Nanobody mutants against a Floccifex DUF1292 protein

A phenylalanine sits one residue from the C-terminus of the target, a DUF1292 domain-containing protein from Floccifex (possibly just one domain of it). It marks one end of a site comprising a helix, a short strand and an acidic loop. All structures and binding effects here are computed estimates that await experimental confirmation.

Target: MSSVQIDTYTIIDGTGKPIEVALMDVFEKDGIQYASVSEIIEDEIQDDLYIYRCQNEGMDMTFEEIKSDEEFNEVVKYYMSFYGFD

Starting nanobody: QVQLQESGGGLVQAGGSLRLSCTASGVTISSFTMGWFRQAPGKDREFVAAIGGRGGRTDNAGSVKGRFTISRDNAKNTVYLQMNSLKPEDTAVYYCAATVVHVPSSETAYPYWGQGTQVTVSS

Here is the predicted structure of the unmutated complex.
């Protein structure tokens, strides 16, 4: 292992089920920090992303579901702009 | 400017088949979740099907499971909805939408939408 380690966390999904995720990106919008994560299933990082609010707590990171549909839509749109969406 | 353009709608008899296409311009969609939604007159827009990024994971609404198949051709920057065994209740405007997140049935998770294509299924 000579190049990259990917941070992983356990998050509780909207149904109350614990899921294991890999941290893919951290970004900021309007003073709020967000993370994009991908689920890990049988040691494989999946292709699709989830986005949560996040906060650093010492050496750890905590994640919070974005409850507002309006906030979620705008945050997803903002993140997609980095990939060439206007 | 990114655009999603649906095509392939039309009038079809009950029991028939139709294939919808959604072609993107201004962006490469291979890594994005693409979805189809539909809206019948006087009803809320509802989820139909979605296909994930390069892994190709698909999700379908229960009402169309077994009858509709979503697929993608990344070389053509296009997503398809193959609709078989069509019923009059499938009559709606069908919309293509794009997102980066894995919440396939939530329309608020899709910031980008096409203009829609009409599908009409006659008795």
């Amino acid at each position: 292992m000579s190049s990259v380690q990917i941070d992983t966390y356990t998050i509780i999904d909207g149904t109350g089920k614990p899921i294991e995720v890999a941290l893919m990106d951290v970004f900021e919008k309007d003073g709020i920090q967000y993370a994009s994560v991908s689920e890990i299933i049988e040691d494989e990082i999946q292709d699709d992303l989830y986005i949560y609010r996040c906060q650093n707590e010492g050496m750890d990171m905590t994640f919070e579901e974005i409850k507002s549909d309006e906030e979620f839509n705008e945050v997803v749109k903002y993140y997609m702009s980095f990939y060439g969406f206007d | 400017q990114v655009q999603l353009q649906e095509s392939g709608g039309g009038l079809v008899q009950a029991g028939g088949s139709l294939r919808l296409s959604c072609t993107a311009s201004g962006v490469t969609i291979s890594s994005f979740t693409m979805g189809w939604f539909r809206q019948a007159p006087g009803k809320d827009r509802e989820f139909v099907a979605a296909i994930g990024g390069r892994g190709g994971r698909t999700d379908n609404a229960g009402s169309v499971k077994g009858r509709f198949t979503i697929s993608r051709d990344n070389a053509k920057n296009t997503v398809y909805l193959q609709m078989n065994s069509l019923k009059p209740e499938d009559t709606a405007v069908y919309y293509c939408a794009a997102t980066v997140v894995h919440v396939p049935s939530s329309e608020t998770a899709y910031p980008y939408w096409g203009q829609g294509t009409q599908v009409t299924v006659s008795s």

Numbering is sequential along each chain. Every swap is in the nanobody, and each mutant is built on and compared with the incumbent, the best design so far.

Mutant 1. Phe32 to Gly removes a CDR1 ring that rests on target Met80, Tyr83 and Phe85. The swap is predicted to impair binding severely. No reliable pose emerges, suggesting that this hydrophobic cluster needs the ring to cover it.

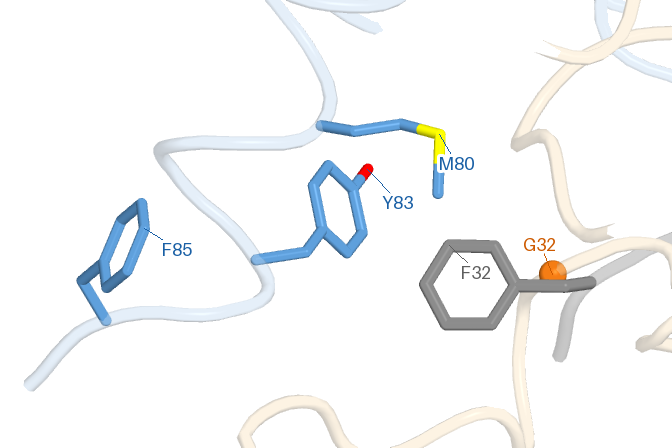
Phe32 to Gly near target Met80, Tyr83 and Phe85, with the old side chain gray, the new orange and target residues blue. The close-ups each come from a single predicted structure, whose polar contacts are dashed; only those that persist from model to model count as bonds in the text.

Mutant 2. Val100 to Gly and Tyr112 to Gly are both in CDR3. The valine touches target Leu49, Tyr79 and Met80; the tyrosine touches Lys77, Met80, Phe85 and Asp86. The binder is modelled as far looser than the incumbent. Its placement is uncertain, and lost packing at either position could be responsible.

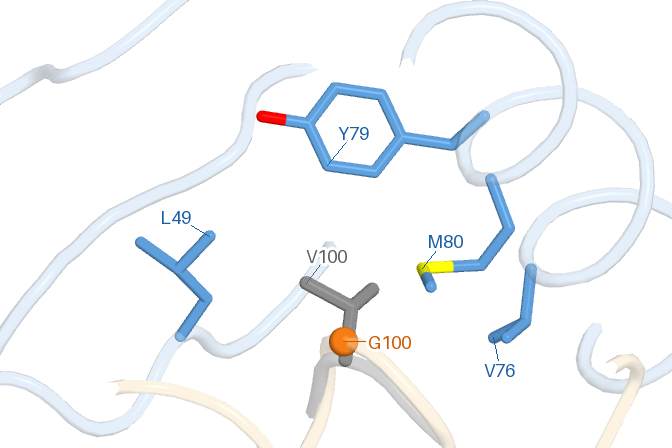
Val100 to Gly near target Leu49, Val76, Tyr79 and Met80.

Mutant 3. Val27 to Arg changes a CDR1 contact with target Phe85, and Ala109 to Leu changes a CDR3 contact with target Phe72. The mutant is predicted to bind much less strongly. The model cannot settle on a complex; added charge or added bulk may be at fault.

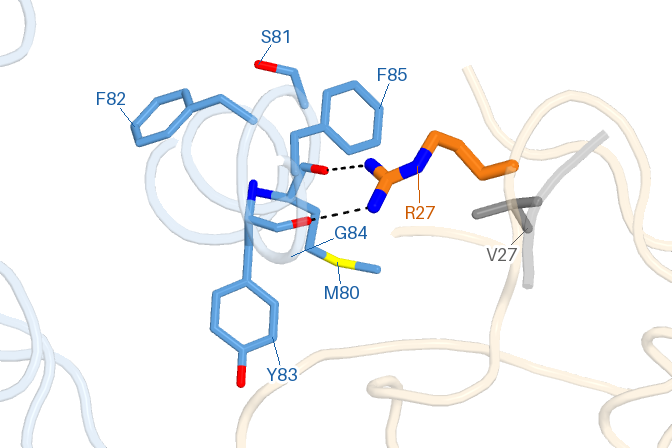
Val27 to Arg beside the target stretch from Met80 to Phe85.

Mutant 4. Gly52 to Arg alters a CDR2 residue that grazes target Asp48. Pro111 to Leu replaces a CDR3 ring lying on target Val76, Lys77 and Met80. Together they are expected to weaken binding sharply. No dependable pose results. Both swaps add bulk and change backbone preferences, and their effects cannot be separated.

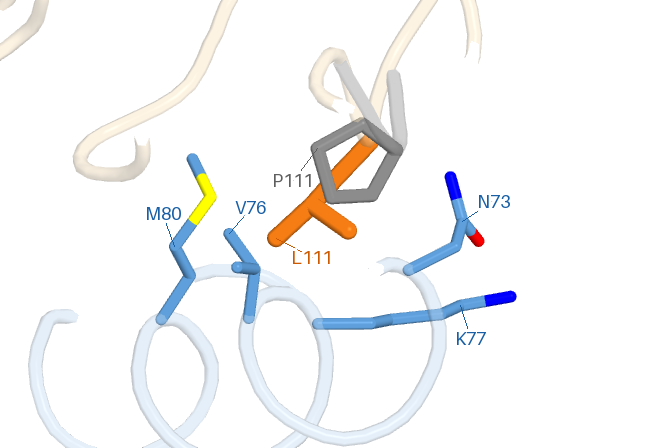
Pro111 to Leu, overlaid on the earlier pose, near target Asn73, Val76, Lys77 and Met80.

Mutant 5. Pro111 to Ala shrinks the same helix-facing residue, this time alone. Computed binding is looser than the incumbent's. Alanine reaches only target Lys77. Nanobody Tyr110 gains a backbone hydrogen bond to target Asn73, but Ala98 loses target Phe85 and Tyr112 loses target Lys77. Proline appears both to cover the helix and to position its neighbors.

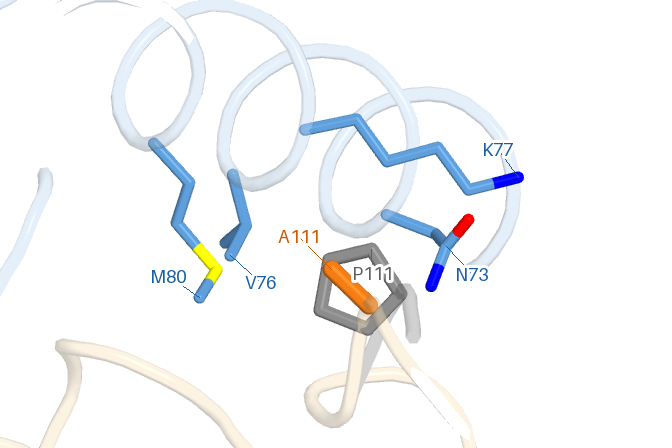
Pro111 to Ala near target Asn73, Val76, Lys77 and Met80.

Mutant 6. Arg57 to Lys changes CDR2's salt-bridge partner for target Asp48. His102 to Asn replaces a CDR3 residue that hydrogen-bonds to Asp48, lies against it and Tyr50, and pairs backbones with Leu49. The mutant is predicted to bind about as strongly as the incumbent, which stays.

The salt bridge, Asp48 packing and backbone pairing survive. The Asp48 hydrogen bond and Tyr50 contact go, as does nanobody Val101's contact with target Leu49. The retained interactions may be the more important ones.

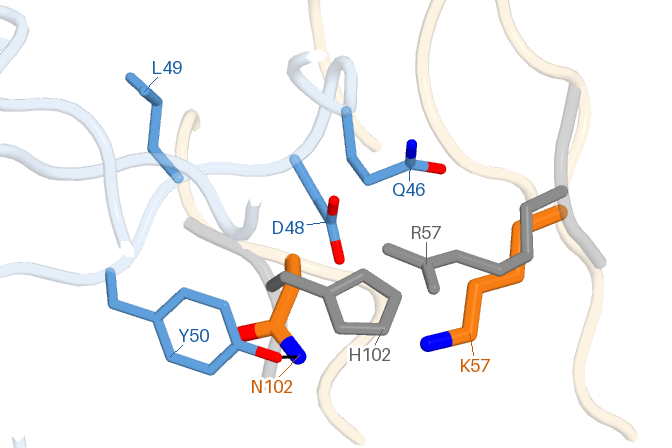
His102 to Asn and Arg57 to Lys near target Gln46, Asp48, Leu49 and Tyr50.

Mutant 7. Ala98 to Asp and Thr108 to Leu both alter CDR3. The alanine touches target Phe85; the threonine touches target Asp69 and makes a backbone hydrogen bond to Asn73. The pair is expected to impair binding greatly. No credible pose is found. Burying a carboxylate against Phe85 would be costly, though the leucine may contribute.

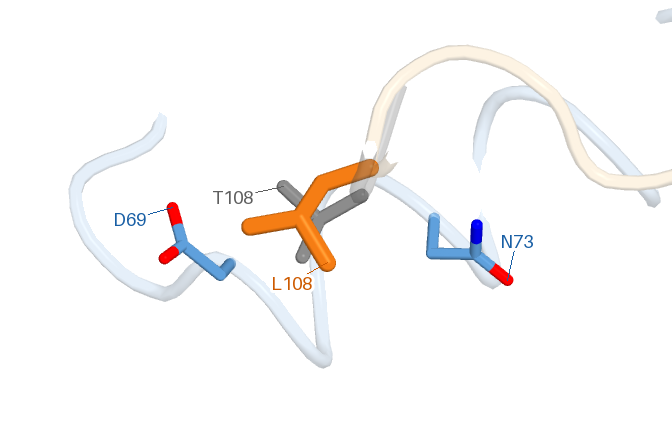
Thr108 to Leu near target Asp69 and Asn73.

Mutant 8. Phe32 to Trp enlarges the ring on target Met80, Tyr83 and Phe85, while Thr108 to Val removes a hydroxyl near target Asp69 and Asn73. The predicted result is a looser binder. Valine keeps threonine's contacts, but tryptophan retains only Met80, and nanobody Val2, Val27 and Ala98 all lose target Phe85. Crowding by the indole is plausible, although neither swap is isolated.

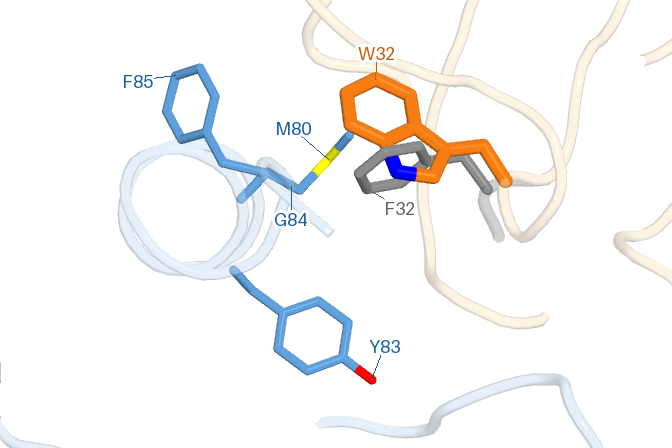
Phe32 to Trp near target Met80, Tyr83, Gly84 and Phe85.

Mutant 9. Ala109 to Ser adds a hydroxyl to the methyl touching target Phe72. This mutant is expected to bind less strongly than the incumbent. Serine still touches Phe72, so contacts do not explain the loss. The hydroxyl may give up water without finding a partner.

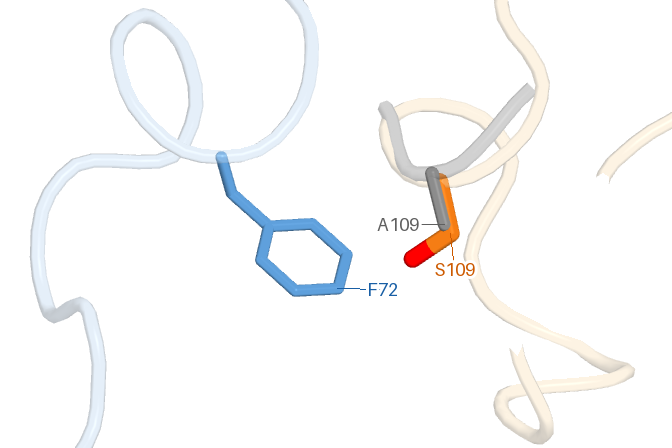
Ala109 to Ser beside target Phe72.

Mutant 10. Val100 to Met lengthens the side chain on target Leu49, Tyr79 and Met80, and Pro111 to Leu again replaces the ring on target Val76, Lys77 and Met80. Predicted binding suffers badly. The pose is unresolved. Leu111 is shared with mutant 4, which makes it a suspect and leaves methionine's own effect unknown.

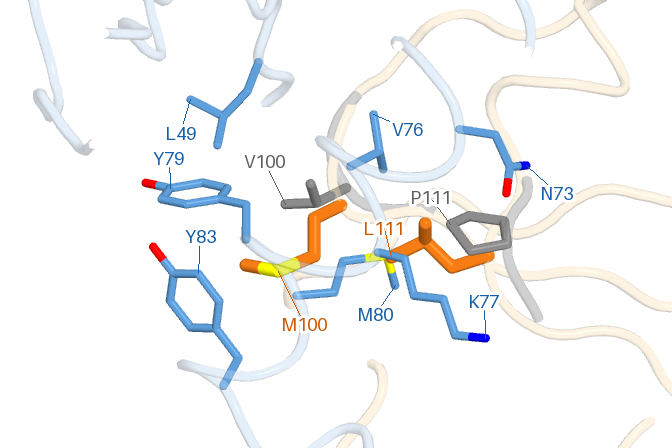
Val100 to Met and Pro111 to Leu, overlaid on the earlier pose, near target Leu49, Val76, Lys77, Tyr79 and Met80.

Mutant 11. Phe32 to Tyr adds a hydroxyl to the ring on target Met80, Tyr83 and Phe85. The binder is modelled as looser than the incumbent. Only the Phe85 contact remains. With the glycine and tryptophan mutants, this suggests a space closely matched to phenylalanine.

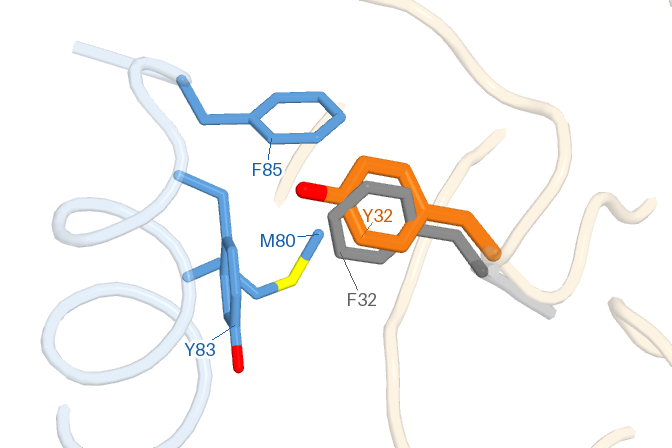
Phe32 to Tyr near target Met80, Tyr83 and Phe85.

Mutant 12. Tyr110 to His changes a CDR3 residue that only brushes target Asn73. Predicted binding is far weaker than the incumbent's. No trustworthy pose remains, which so slight a contact cannot explain. The tyrosine may support the fold of CDR3.

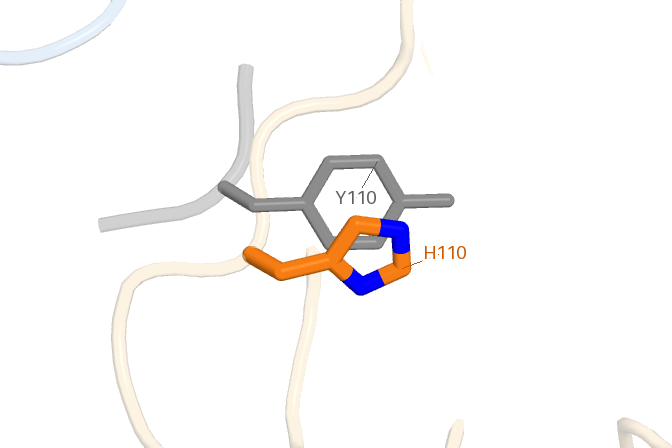
Tyr110 to His, with no target residue close enough to draw.

Mutant 13. Thr108 to His changes the residue at target Asp69 and Asn73. Tyr112 to Phe removes the hydroxyl from the ring on target Lys77, Met80, Phe85 and Asp86. The pair is predicted to improve binding, and this mutant becomes the incumbent.

Histidine keeps threonine's contacts and adds a hydrogen bond to Asp69, while phenylalanine keeps all but Asp86. A donor beside the acid and a less polar ring on the hydrophobic cluster could each help; neither can take sole credit.

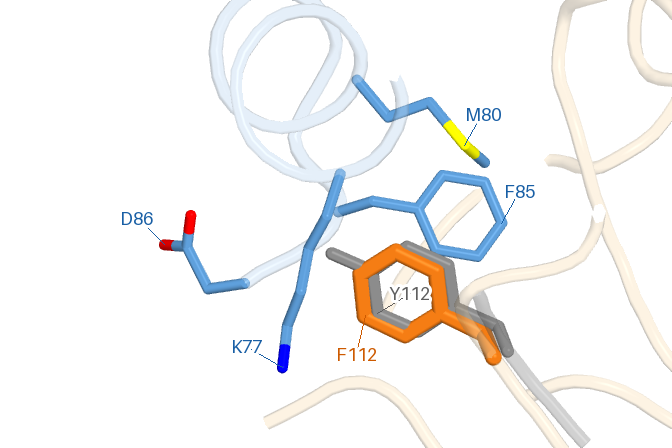
Tyr112 to Phe near target Lys77, Met80, Phe85 and Asp86.

Mutant 14. Tyr110 to Arg and Pro111 to Gly replace the residue skimming target Asn73 and the ring on target Val76, Lys77 and Met80. Computed binding is far looser than the new incumbent's. The complex cannot be placed with confidence. Either swap might unsettle CDR3, as both positions have proved sensitive alone.

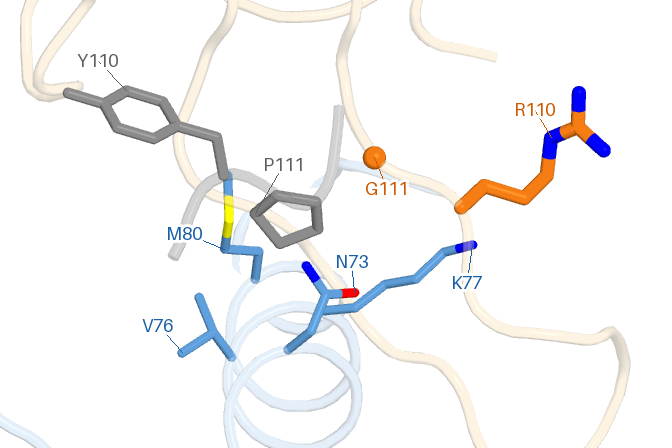
Pro111 to Gly and Tyr110 to Arg, overlaid on the earlier pose, near target Asn73, Val76, Lys77 and Met80.

Mutant 15. Pro111 to Val puts a branched side chain in place of the ring on target Val76, Lys77 and Met80. The mutant is predicted to bind much less strongly. No convincing pose appears. Valine is hydrophobic and similar in size, so proline's shape and backbone constraint seem to be what count.

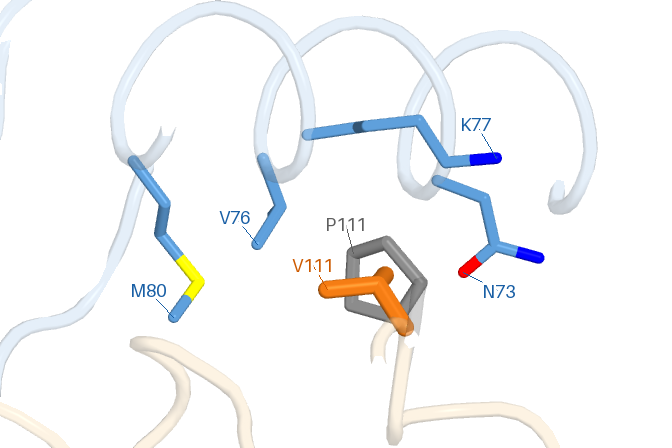
Pro111 to Val near target Asn73, Val76, Lys77 and Met80.

Mutant 16. Val100 to Ile adds one carbon to a residue that, in the incumbent's model, touches only target Met80. The swap is predicted to improve binding and is carried forward. Isoleucine reaches target Leu49, Tyr79, Met80 and Tyr83, and nanobody Ile29 in CDR1 gains target Phe85. The extra carbon seems to fill a hydrophobic hollow while preserving valine's branching.

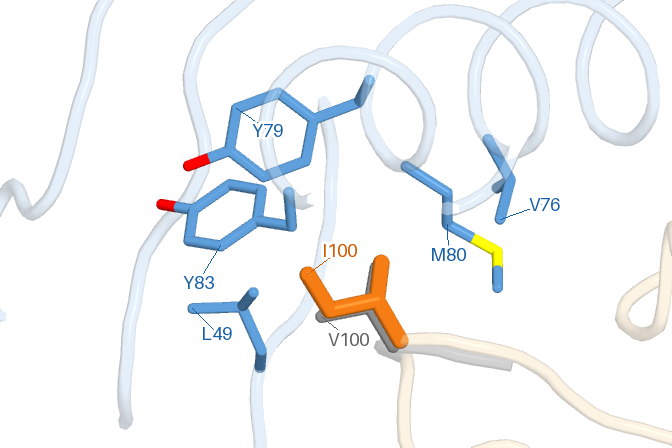
Val100 to Ile near target Leu49, Val76, Tyr79, Met80 and Tyr83.

Mutant 17. Ile100 to Asp puts a charge on the residue lying against target Leu49, Tyr79, Met80 and Tyr83. The binder is expected to be far looser than the incumbent. Aspartate keeps only Met80. Nanobody Ile29 loses target Phe85, and Phe112 loses the contact with target Asp86 seen in the incumbent. The hollow apparently offers little to offset desolvating a carboxylate.

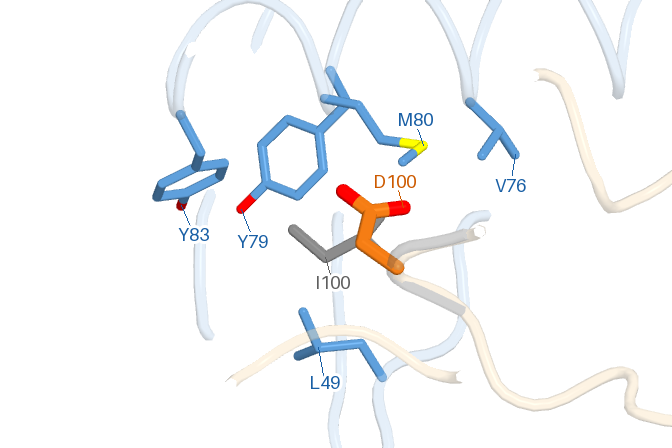
Ile100 to Asp near target Leu49, Val76, Tyr79, Met80 and Tyr83.

The best design is mutant 16, carrying Val100 to Ile, Thr108 to His and Tyr112 to Phe. It is predicted to bind far better than the start, with moderate confidence in the modelled interface. His108 still touches target Asp69 in this model, but without the hydrogen bond.

Final nanobody: QVQLQESGGGLVQAGGSLRLSCTASGVTISSFTMGWFRQAPGKDREFVAAIGGRGGRTDNAGSVKGRFTISRDNAKNTVYLQMNSLKPEDTAVYYCAATIVHVPSSEHAYPFWGQGTQVTVSS

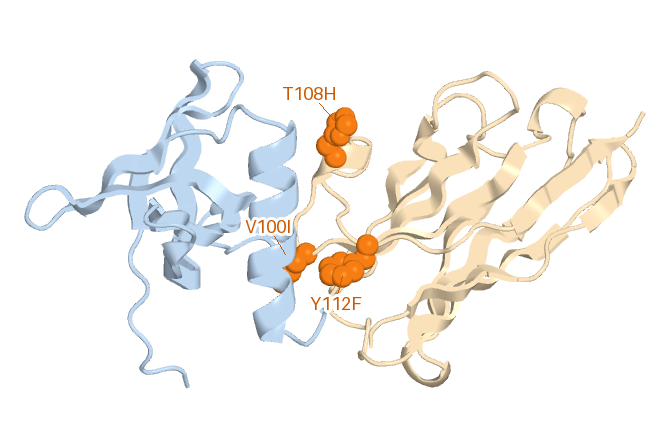
The final complex, with the target pale blue, the nanobody pale orange and changed side chains as orange spheres.

The predictions favor closely fitted nonpolar side chains over the target's Met80, Tyr83 and Phe85. The nanobody supplies Phe32, Ile100 and Phe112 there, with framework Val2 and the loop residues Val27, Ile29 and Ala98 also surrounding Phe85. Along the helix, Pro111 suits target Val76, Lys77 and Met80, and Ala109 suits Phe72. Nanobody Val101, never varied, covers target Leu49, Ile51, Phe72 and Val76.

The polar edges appear more tolerant. Target Asp48 accepts arginine or lysine at nanobody position 57, histidine or asparagine at 102 pairs backbones with target Leu49, and His108 fits beside target Asp69. The predictions argue against charge at 100, added hydroxyls at 32 and 109, loss of the ring at 32, and replacing Pro111 or Tyr110, even though that tyrosine hardly meets the target.